# Design review: a minibinder for a hydrogenase maturation protease

The target was a hydrogenase maturation protease, a type of enzyme that trims the large subunit of nickel-iron hydrogenases. The site ran along its helix from Pro134 to Gln152 and took in the neighboring strand at Leu77 to Leu79, the tail from Arg155 onward and an acidic patch at Asp21 and Asp67.

Target sequence: MSTPWVRCLILACGNTLRGDDGIGPFLCSWAGERFAGEPGVQTIARQQWTPDLAQDIANAESVLFIDCAVDLGPGQLLLRQIKAAPPAAVSTHHSGAAELLRLAQDLYNATPRRACLLTIGAGSVDLGEEFSAPMQAAIPNAKGLLELTLRQLLRRPTV

Starting binder, 80 residues: QKIDKFLKKLGKKIKKAIKKSEKDFEEFWEELFEIYEELEEKLSDDEFEKVWMIVVKFFMFLNKIQFKRFKKKKKKKKKR

Here is the predicted structure of the unmutated complex.
Amino acid sequence: MSTPWVRCLILACGNTLRGDDGIGPFLCSWAGERFAGEPGVQTIARQQWTPDLAQDIANAESVLFIDCAVDLGPGQLLLRQIKAAPPAAVSTHHSGAAELLRLAQDLYNATPRRACLLTIGAGSVDLGEEFSAPMQAAIPNAKGLLELTLRQLLRRPTV
Amino acid sequence: QKIDKFLKKLGKKIKKAIKKSEKDFEEFWEELFEIYEELEEKLSDDEFEKVWMIVVKFFMFLNKIQFKRFKKKKKKKKKR
Repeated sequence: MSTPWVRCLILACGNTLRGDDGIGPFLCSWAGERFAGEPGVQTIARQQWTPDLAQDIANAESVLFIDCAVDLGPGQLLLRQIKAAPPAAVSTHHSGAAELLRLAQDLYNATPRRACLLTIGAGSVDLGEEFSAPMQAAIPNAKGLLELTLRQLLRRPTV
Repeated sequence: QKIDKFLKKLGKKIKKAIKKSEKDFEEFWEELFEIYEELEEKLSDDEFEKVWMIVVKFFMFLNKIQFKRFKKKKKKKKKR
């Protein structure tokens, strides 16, 4: 069985009906269009991250997770390189990026060479499709940082 | 030396963007990517990795300062 090779998986979560919580899917869609001509870039957007995504993660050489955060100041950007969570703390109540990396390692004996998490601070997650003023102001910077990071993740060819 | 020159150019552009306002961030990114592409052609993968880490750290720090003026709303539960 042959699976298409994925150089970078862009994996976002968020509820597009909950204000700034829609920022992950929004940026993911933008990146997919921006990098449409680049071989090996795949995008997946979900309302929530679920354990079945571990298979997609295990097939990717690199992964960029995108989420909003309510514990960052509104419009603030945080990019971190992340590792798989420790194996002892598997929880059934939530799936974060580090836990999904752990699950990919446990189930498929594979984890991306590099994983990054981009989070953007929410100003409002009230019902609605509109972004708050601080989130709107953050979009150019979020796009810039996202593109910088994708270009870096793509520099290491497999050949 | 090439990294030092890049950091000086970056610092000047960030300082200018701070003075103008956040409305100029798209122009800032256009100028940044021009400089970034120049370095990408000249640096090894390992050297450019360091540039990327430095740029990301600088930018996150300055973004935090620029966006301090937005007040956090009361704590909200993220439900999906």

The binder met this site with its second and third helices and a basic tail. Each round mutated the working design, the best binder so far. All structures and outcomes here came from computation, and no affinity was measured.

## 1. Phe67 to Asn

Changing Phe67 to Asn in the binder's third helix was predicted to be harmless, and the starting binder remained the working design. The ring had rested on target Gly75, Ala137 and Ala138. Asn gave up the alanines but hydrogen-bonded to the backbone of target Pro74 and Gly75, which may have compensated.

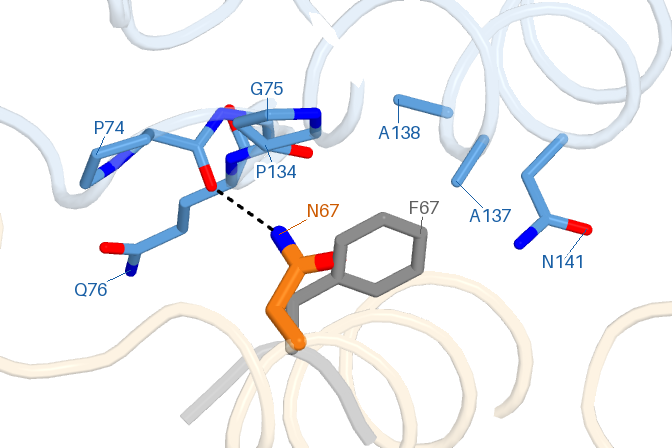
Binder Phe67 to Asn near target Pro74, Gly75, Ala137 and Ala138, with the old side chain gray, the new one orange and target residues blue. In every panel, a dashed line is a polar contact in that particular model; the description keeps to bonds found in a majority of the models.

## 2. Phe33 to Val

Predicted binding was essentially unchanged by Phe33 to Val in the second helix, and the mutation was not kept. Phe had covered target Gly144, Glu147, Leu148 and Arg151, while the shorter Val made no lasting contact. That broad footprint apparently contributed less than its size suggested.

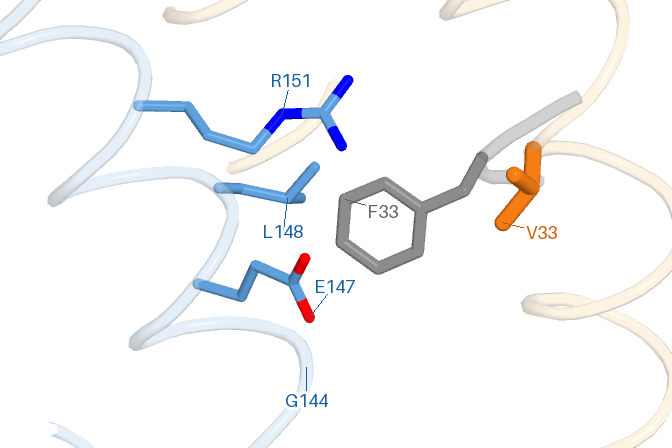
Binder Phe33 to Val beside target Gly144, Glu147, Leu148 and Arg151.

## 3. Asn63 to Phe

Asn63 to Phe, in the third helix, was computed to be unfavorable and was dropped. Asn had hydrogen-bonded to the backbone of target Leu77. Phe touched target Leu77, Asn141 and Leu145, but its ring could not make that bond and may have left the strand's polar edge unsatisfied.

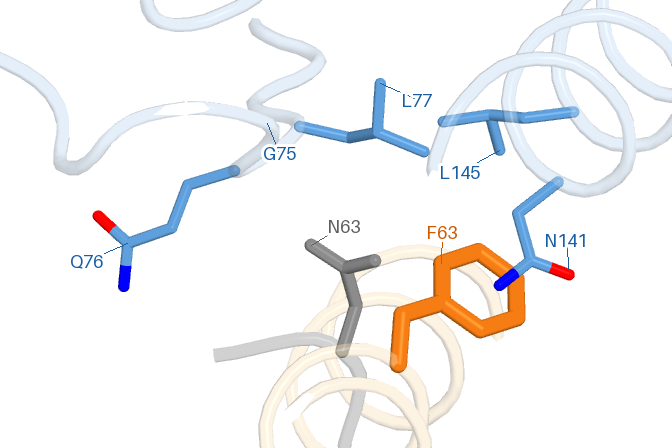
Binder Asn63 to Phe among target Leu77, Asn141 and Leu145.

## 4. Leu43 to Trp and Trp52 to Asn

Together, Leu43 to Trp and Trp52 to Asn left predicted binding about the same, so neither was retained. In the third helix, Trp52 had spread across target Leu79, Gln81, Cys116, Leu148, Thr149 and Gln152. Asn kept Leu148 and hydrogen-bonded to Gln152. In the preceding loop, the backbone of binder Trp43 bonded to target Arg155, possibly offsetting the lost packing.

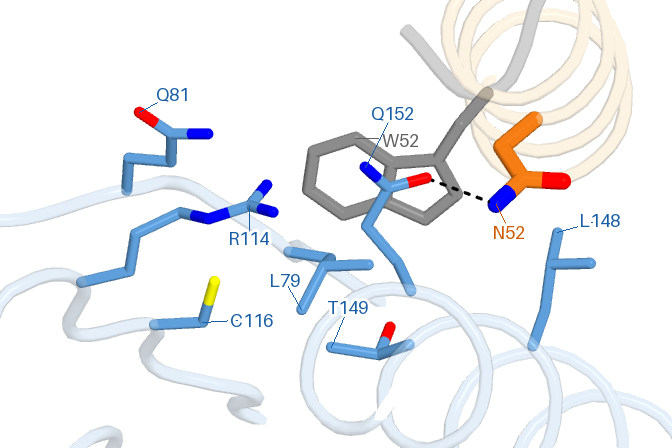
Binder Trp52 to Asn near target Leu79, Leu148, Thr149 and Gln152.

## 5. Asn63 to His and Phe70 to Val

The pairing of Asn63 to His with Phe70 to Val was predicted to be harmful and was discarded. His exchanged the bond to the target's Leu77 backbone for bonds to its Gly75 backbone and Asn141. Val, in the binder's tail, lost the ring's contacts with target Pro74 and Pro134. Either change could have been responsible.

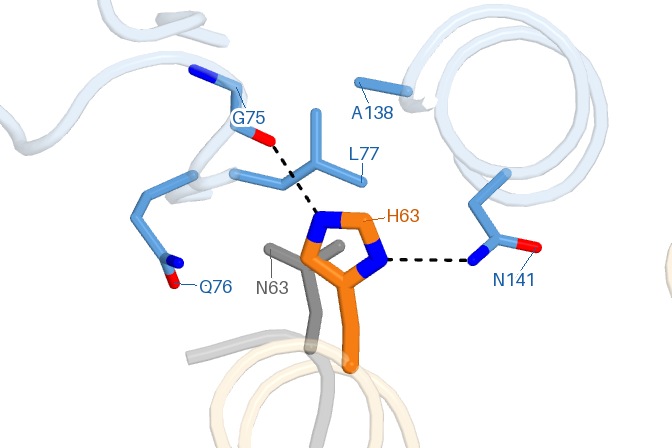
Binder Asn63 to His near target Gly75, Leu77, Ala138 and Asn141.

## 6. Glu40 to Asn and Gln66 to His

With Glu40 to Asn and Gln66 to His, predicted binding improved, and this became the working design. In the second helix, Glu40 had only grazed target Arg155, whereas Asn hydrogen-bonded to it. Binder position 66 made no sustained contact before or after. The new bond offered a plausible explanation, though neither mutation was tested alone.

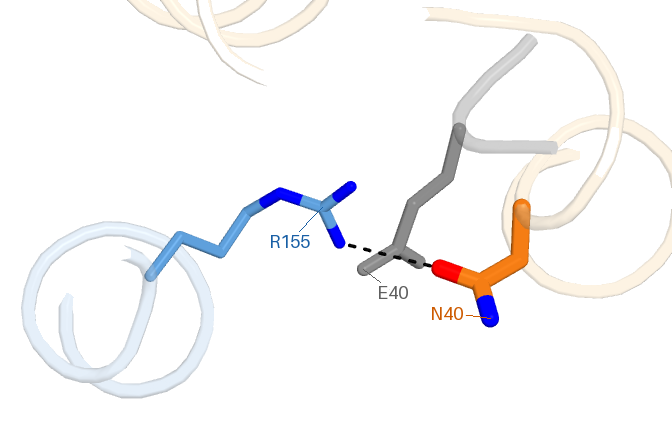
Binder Glu40 to Asn beside target Arg155.

## 7. Glu26 to Lys and Arg69 to Leu

Predicted binding was reduced by Glu26 to Lys with Arg69 to Leu, and both were set aside. Binder Glu26 had lain against target Pro140 and binder Arg69 had brushed target Ala137, but neither replacement held a contact. The salt bridge from binder Glu37 to target Arg151 also disappeared. Reversing a charge on the second helix may have disturbed its seating.

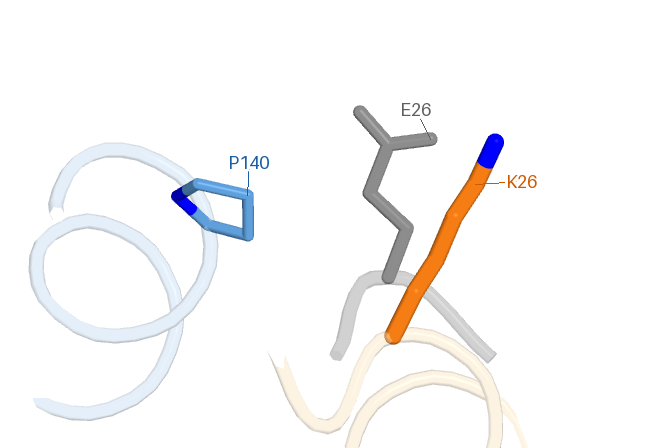
Binder Glu26 to Lys beside target Pro140.

## 8. Trp29 to Asn and Trp52 to Ile

Trp29 to Asn with Trp52 to Ile was computed to be strongly unfavorable and was rejected. The binder could no longer be placed reliably on the target. Trp29, in the second helix, had hydrogen-bonded to target Asn141 and covered Gly144, Leu145 and Leu148. Round 4 had tolerated a smaller residue at 52, which cast suspicion on losing Trp29, although Ile52 or the combined loss of bulk could also have mattered.

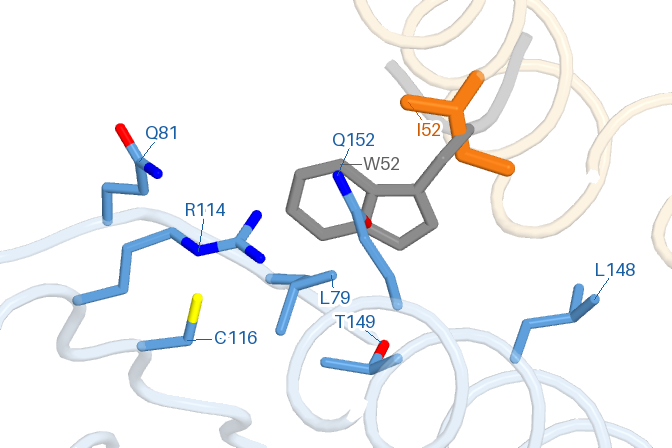
Binder Trp52 to Ile near target Leu79, Cys116, Leu148 and Gln152.

## 9. Phe33 to His and Lys78 to Glu

Combining Phe33 to His and Lys78 to Glu sharply reduced predicted binding, so the working design stood. His barely reached target Glu147. In the binder's tail, Lys78 had formed a salt bridge with target Asp67 and a bond to the Cys68 backbone, and Glu lost both. Since Val had been tolerated at 33, placing an acid near the acidic patch seemed the likelier cause.

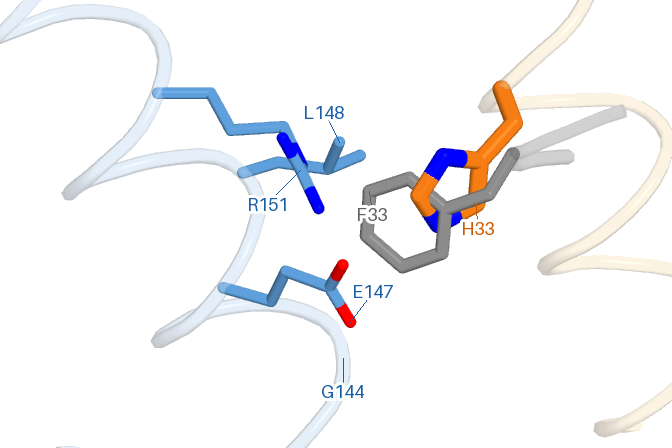
Binder Phe33 to His beside target Gly144, Glu147, Leu148 and Arg151.

## 10. Leu39 to Tyr and Trp52 to Phe

Leu39 to Tyr plus Trp52 to Phe was predicted to be helpful, and both entered the working design. Binder position 39 had no stable target contact in either form. Phe52 kept target Leu79, Leu148, Thr149 and Gln152 while releasing Gln81 and Cys116. Binder Asp46 and Glu49 gained contacts with target Thr158 and Pro157, respectively. The smaller ring may have let the third helix settle toward the target's tail, but its effect was not isolated.

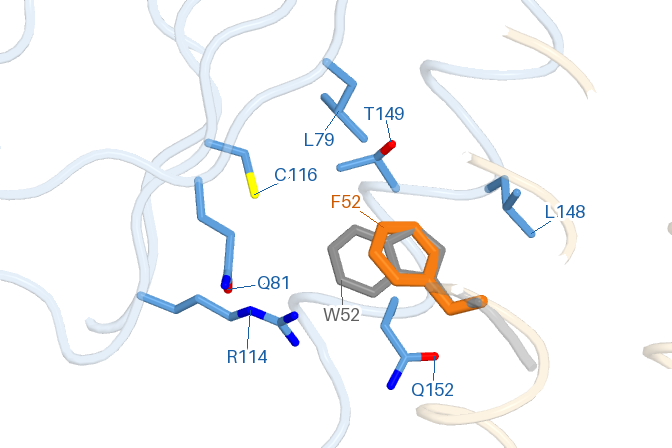
Binder Trp52 to Phe among target Leu79, Leu148, Thr149 and Gln152.

## 11. Asp46 to Gly and Met60 to Glu

Two third-helix mutations, Asp46 to Gly and Met60 to Glu, were together computed to be unfavorable and were not adopted. Gly lost Asp's hydrogen bonds to target Thr158 and may have loosened the helix. Met had touched target Leu78 and Leu79, while Glu kept only Leu78 and brought a charge to a greasy surface.

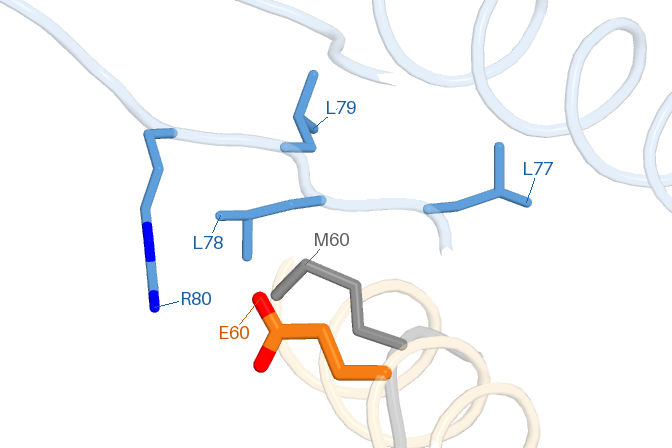
Binder Met60 to Glu against target Leu77, Leu78 and Leu79.

## 12. Phe33 to Leu and Phe67 to Leu

Predicted binding was greatly reduced by Phe33 to Leu with Phe67 to Leu, and the pair was dropped. Binder Leu33 kept only target Glu147 and Leu148. Binder Leu67 touched target Gly75 and Gln76 but left Pro134, Ala137 and Ala138. The whole binder shifted, and its Trp29 lost target Leu145 and Leu148.

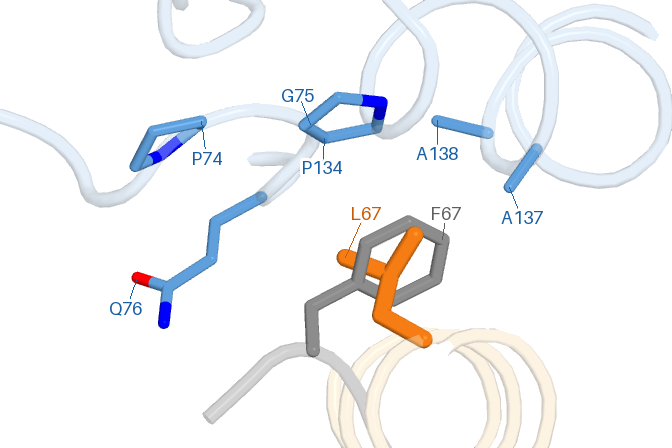
Binder Phe67 to Leu near target Gly75, Gln76, Pro134, Ala137 and Ala138.

## 13. Phe33 to Leu

On its own, Phe33 to Leu was predicted to be harmless, and the working design kept Phe. Of the ring's partners, Leu retained only target Glu147. This pointed to Leu67, or the combination, as the problem in round 12. Perhaps Leu67 offered neither the reach of Phe nor the backbone bonds of Asn.

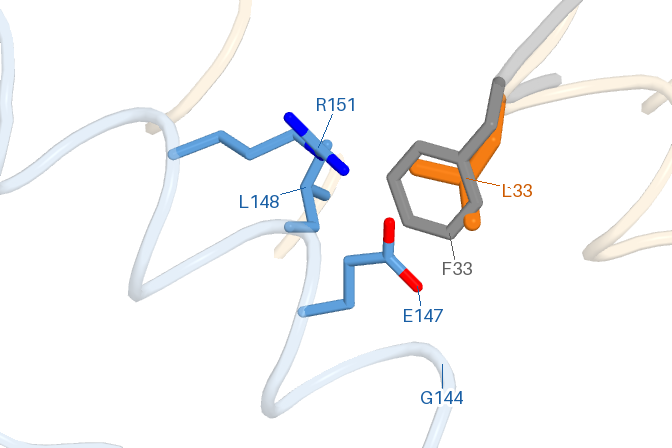
Binder Phe33 to Leu beside target Gly144, Glu147, Leu148 and Arg151.

## 14. Asn63 to Asp and Lys71 to Glu

Asn63 to Asp with Lys71 to Glu left predicted binding effectively unchanged, and neither was carried forward. The binder moved, and its residue 71 lost a faint contact with target Pro74. Asp gave up a bond to target Gly75 but preserved the one to the Leu77 backbone. Phe and His had both lacked that bond, suggesting that a small polar side chain suited this spot.

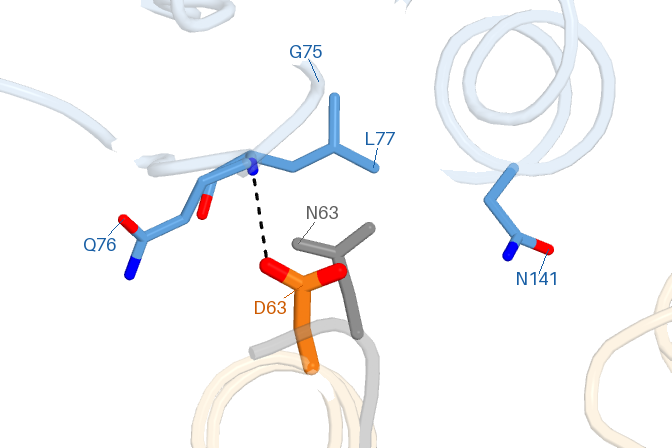
Binder Asn63 to Asp near target Gly75, Gln76 and Leu77.

## 15. Tyr36 to Asp

Tyr36 to Asp, in the second helix, was predicted to be very harmful and was rejected. Asp gained a salt bridge with target Arg151 but gave up the ring's packing against Leu148. Binder Asp45 and Asp46 also lost backbone hydrogen bonds to the target's tail. A new charge pair was apparently a poor substitute for covering the leucine.

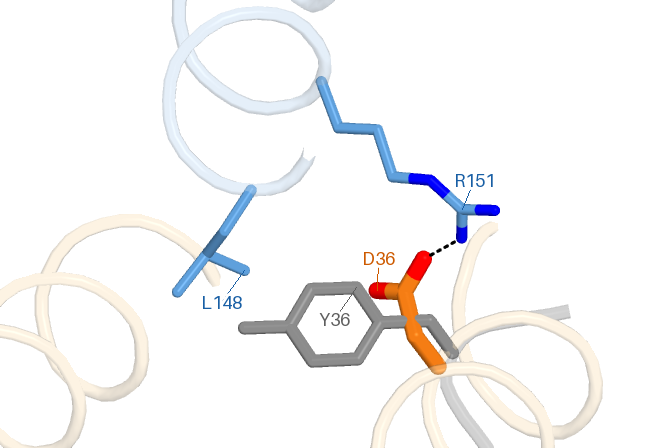
Binder Tyr36 to Asp beside target Leu148 and Arg151.

## 16. Val55 to Met

Val55 to Met, in the third helix, was computed to be favorable and joined the working design. Met touched target Leu148 more lightly than Val had. Binder Glu37 regained its salt bridge with target Arg151, but binder Trp29 and Phe52 lost some leucine contacts. The contacts did not clearly explain the gain.

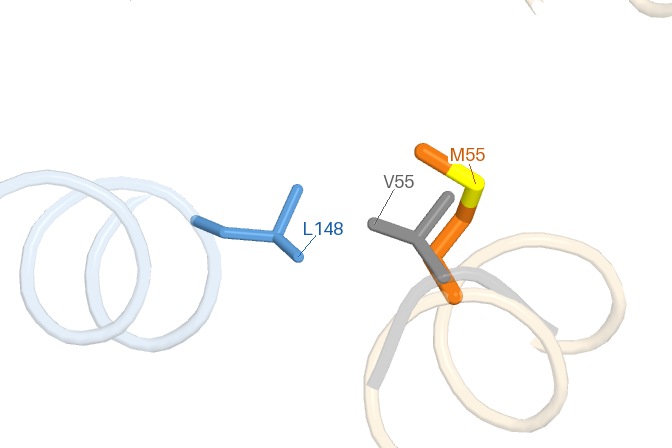
Binder Val55 to Met beside target Leu148.

## 17. Ala17 to Met and Phe33 to Leu

Ala17 to Met with Phe33 to Leu reduced predicted binding steeply, and neither was kept. Met17, in the first helix, just reached target Asn141, which Ala had not. Leu33 lost target Gly144 and Arg151, and binder Asp45 lost contacts with target Arg155 and Arg156. Leu33 had been harmless before Met55 arrived, so Met17 or an interaction among these residues was the likely cause.

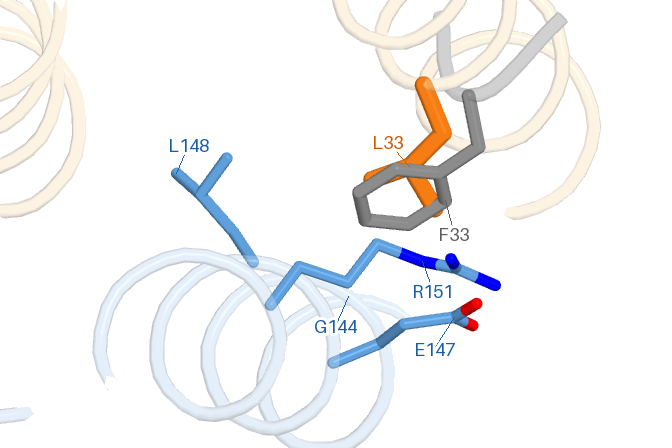
Binder Phe33 to Leu with target Gly144, Glu147, Leu148 and Arg151.

## What the predictions favored

The best design came from round 16 and carried Leu39 to Tyr, Glu40 to Asn, Trp52 to Phe, Val55 to Met and Gln66 to His. Its predicted binding was greatly improved over the start, and its interface was modelled with confidence.

Final binder: QKIDKFLKKLGKKIKKAIKKSEKDFEEFWEELFEIYEEYNEKLSDDEFEKVFMIMVKFFMFLNKIHFKRFKKKKKKKKKR

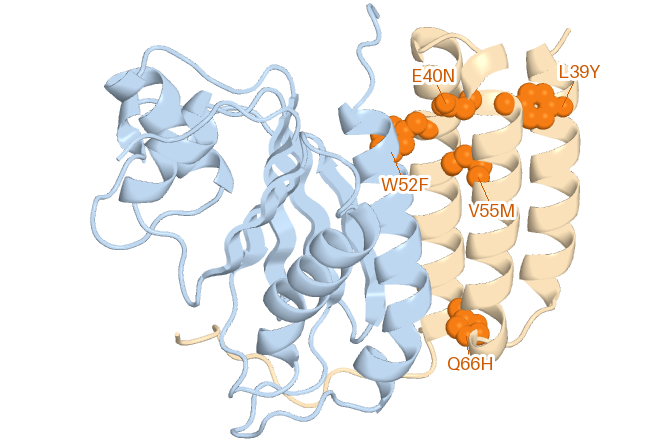
The whole final complex, with the target pale blue, the binder pale orange and side chains that differ from the start as orange spheres.

Along the target's helix, the predictions favored aromatic cover, with binder Tyr36 and Phe52 on Leu148 and Trp29 over Asn141 and Gly144. Tyr36 had the most direct support. Binder positions 33 and 67 accepted some single substitutions, but every pairing that removed Phe33 fared much worse.

Along the target's strand, they favored binder Met60 against the leucines and a small polar residue at 63 bonding to the Leu77 backbone. The target's tail suited polar and acidic partners, namely binder Asn40, Asp45 and Asp46, while its Asp21 and Asp67 patch suited basic ones, binder Lys78 and Arg80. Asp45 and Arg80 were never mutated, so their roles rested on modelled contacts.

The predictions argued against an acid at binder position 36 or a ring at 63. With less certainty, because these came in pairs, they also argued against acids at 60 or 78, Leu at 67 and shrinking both tryptophans at once.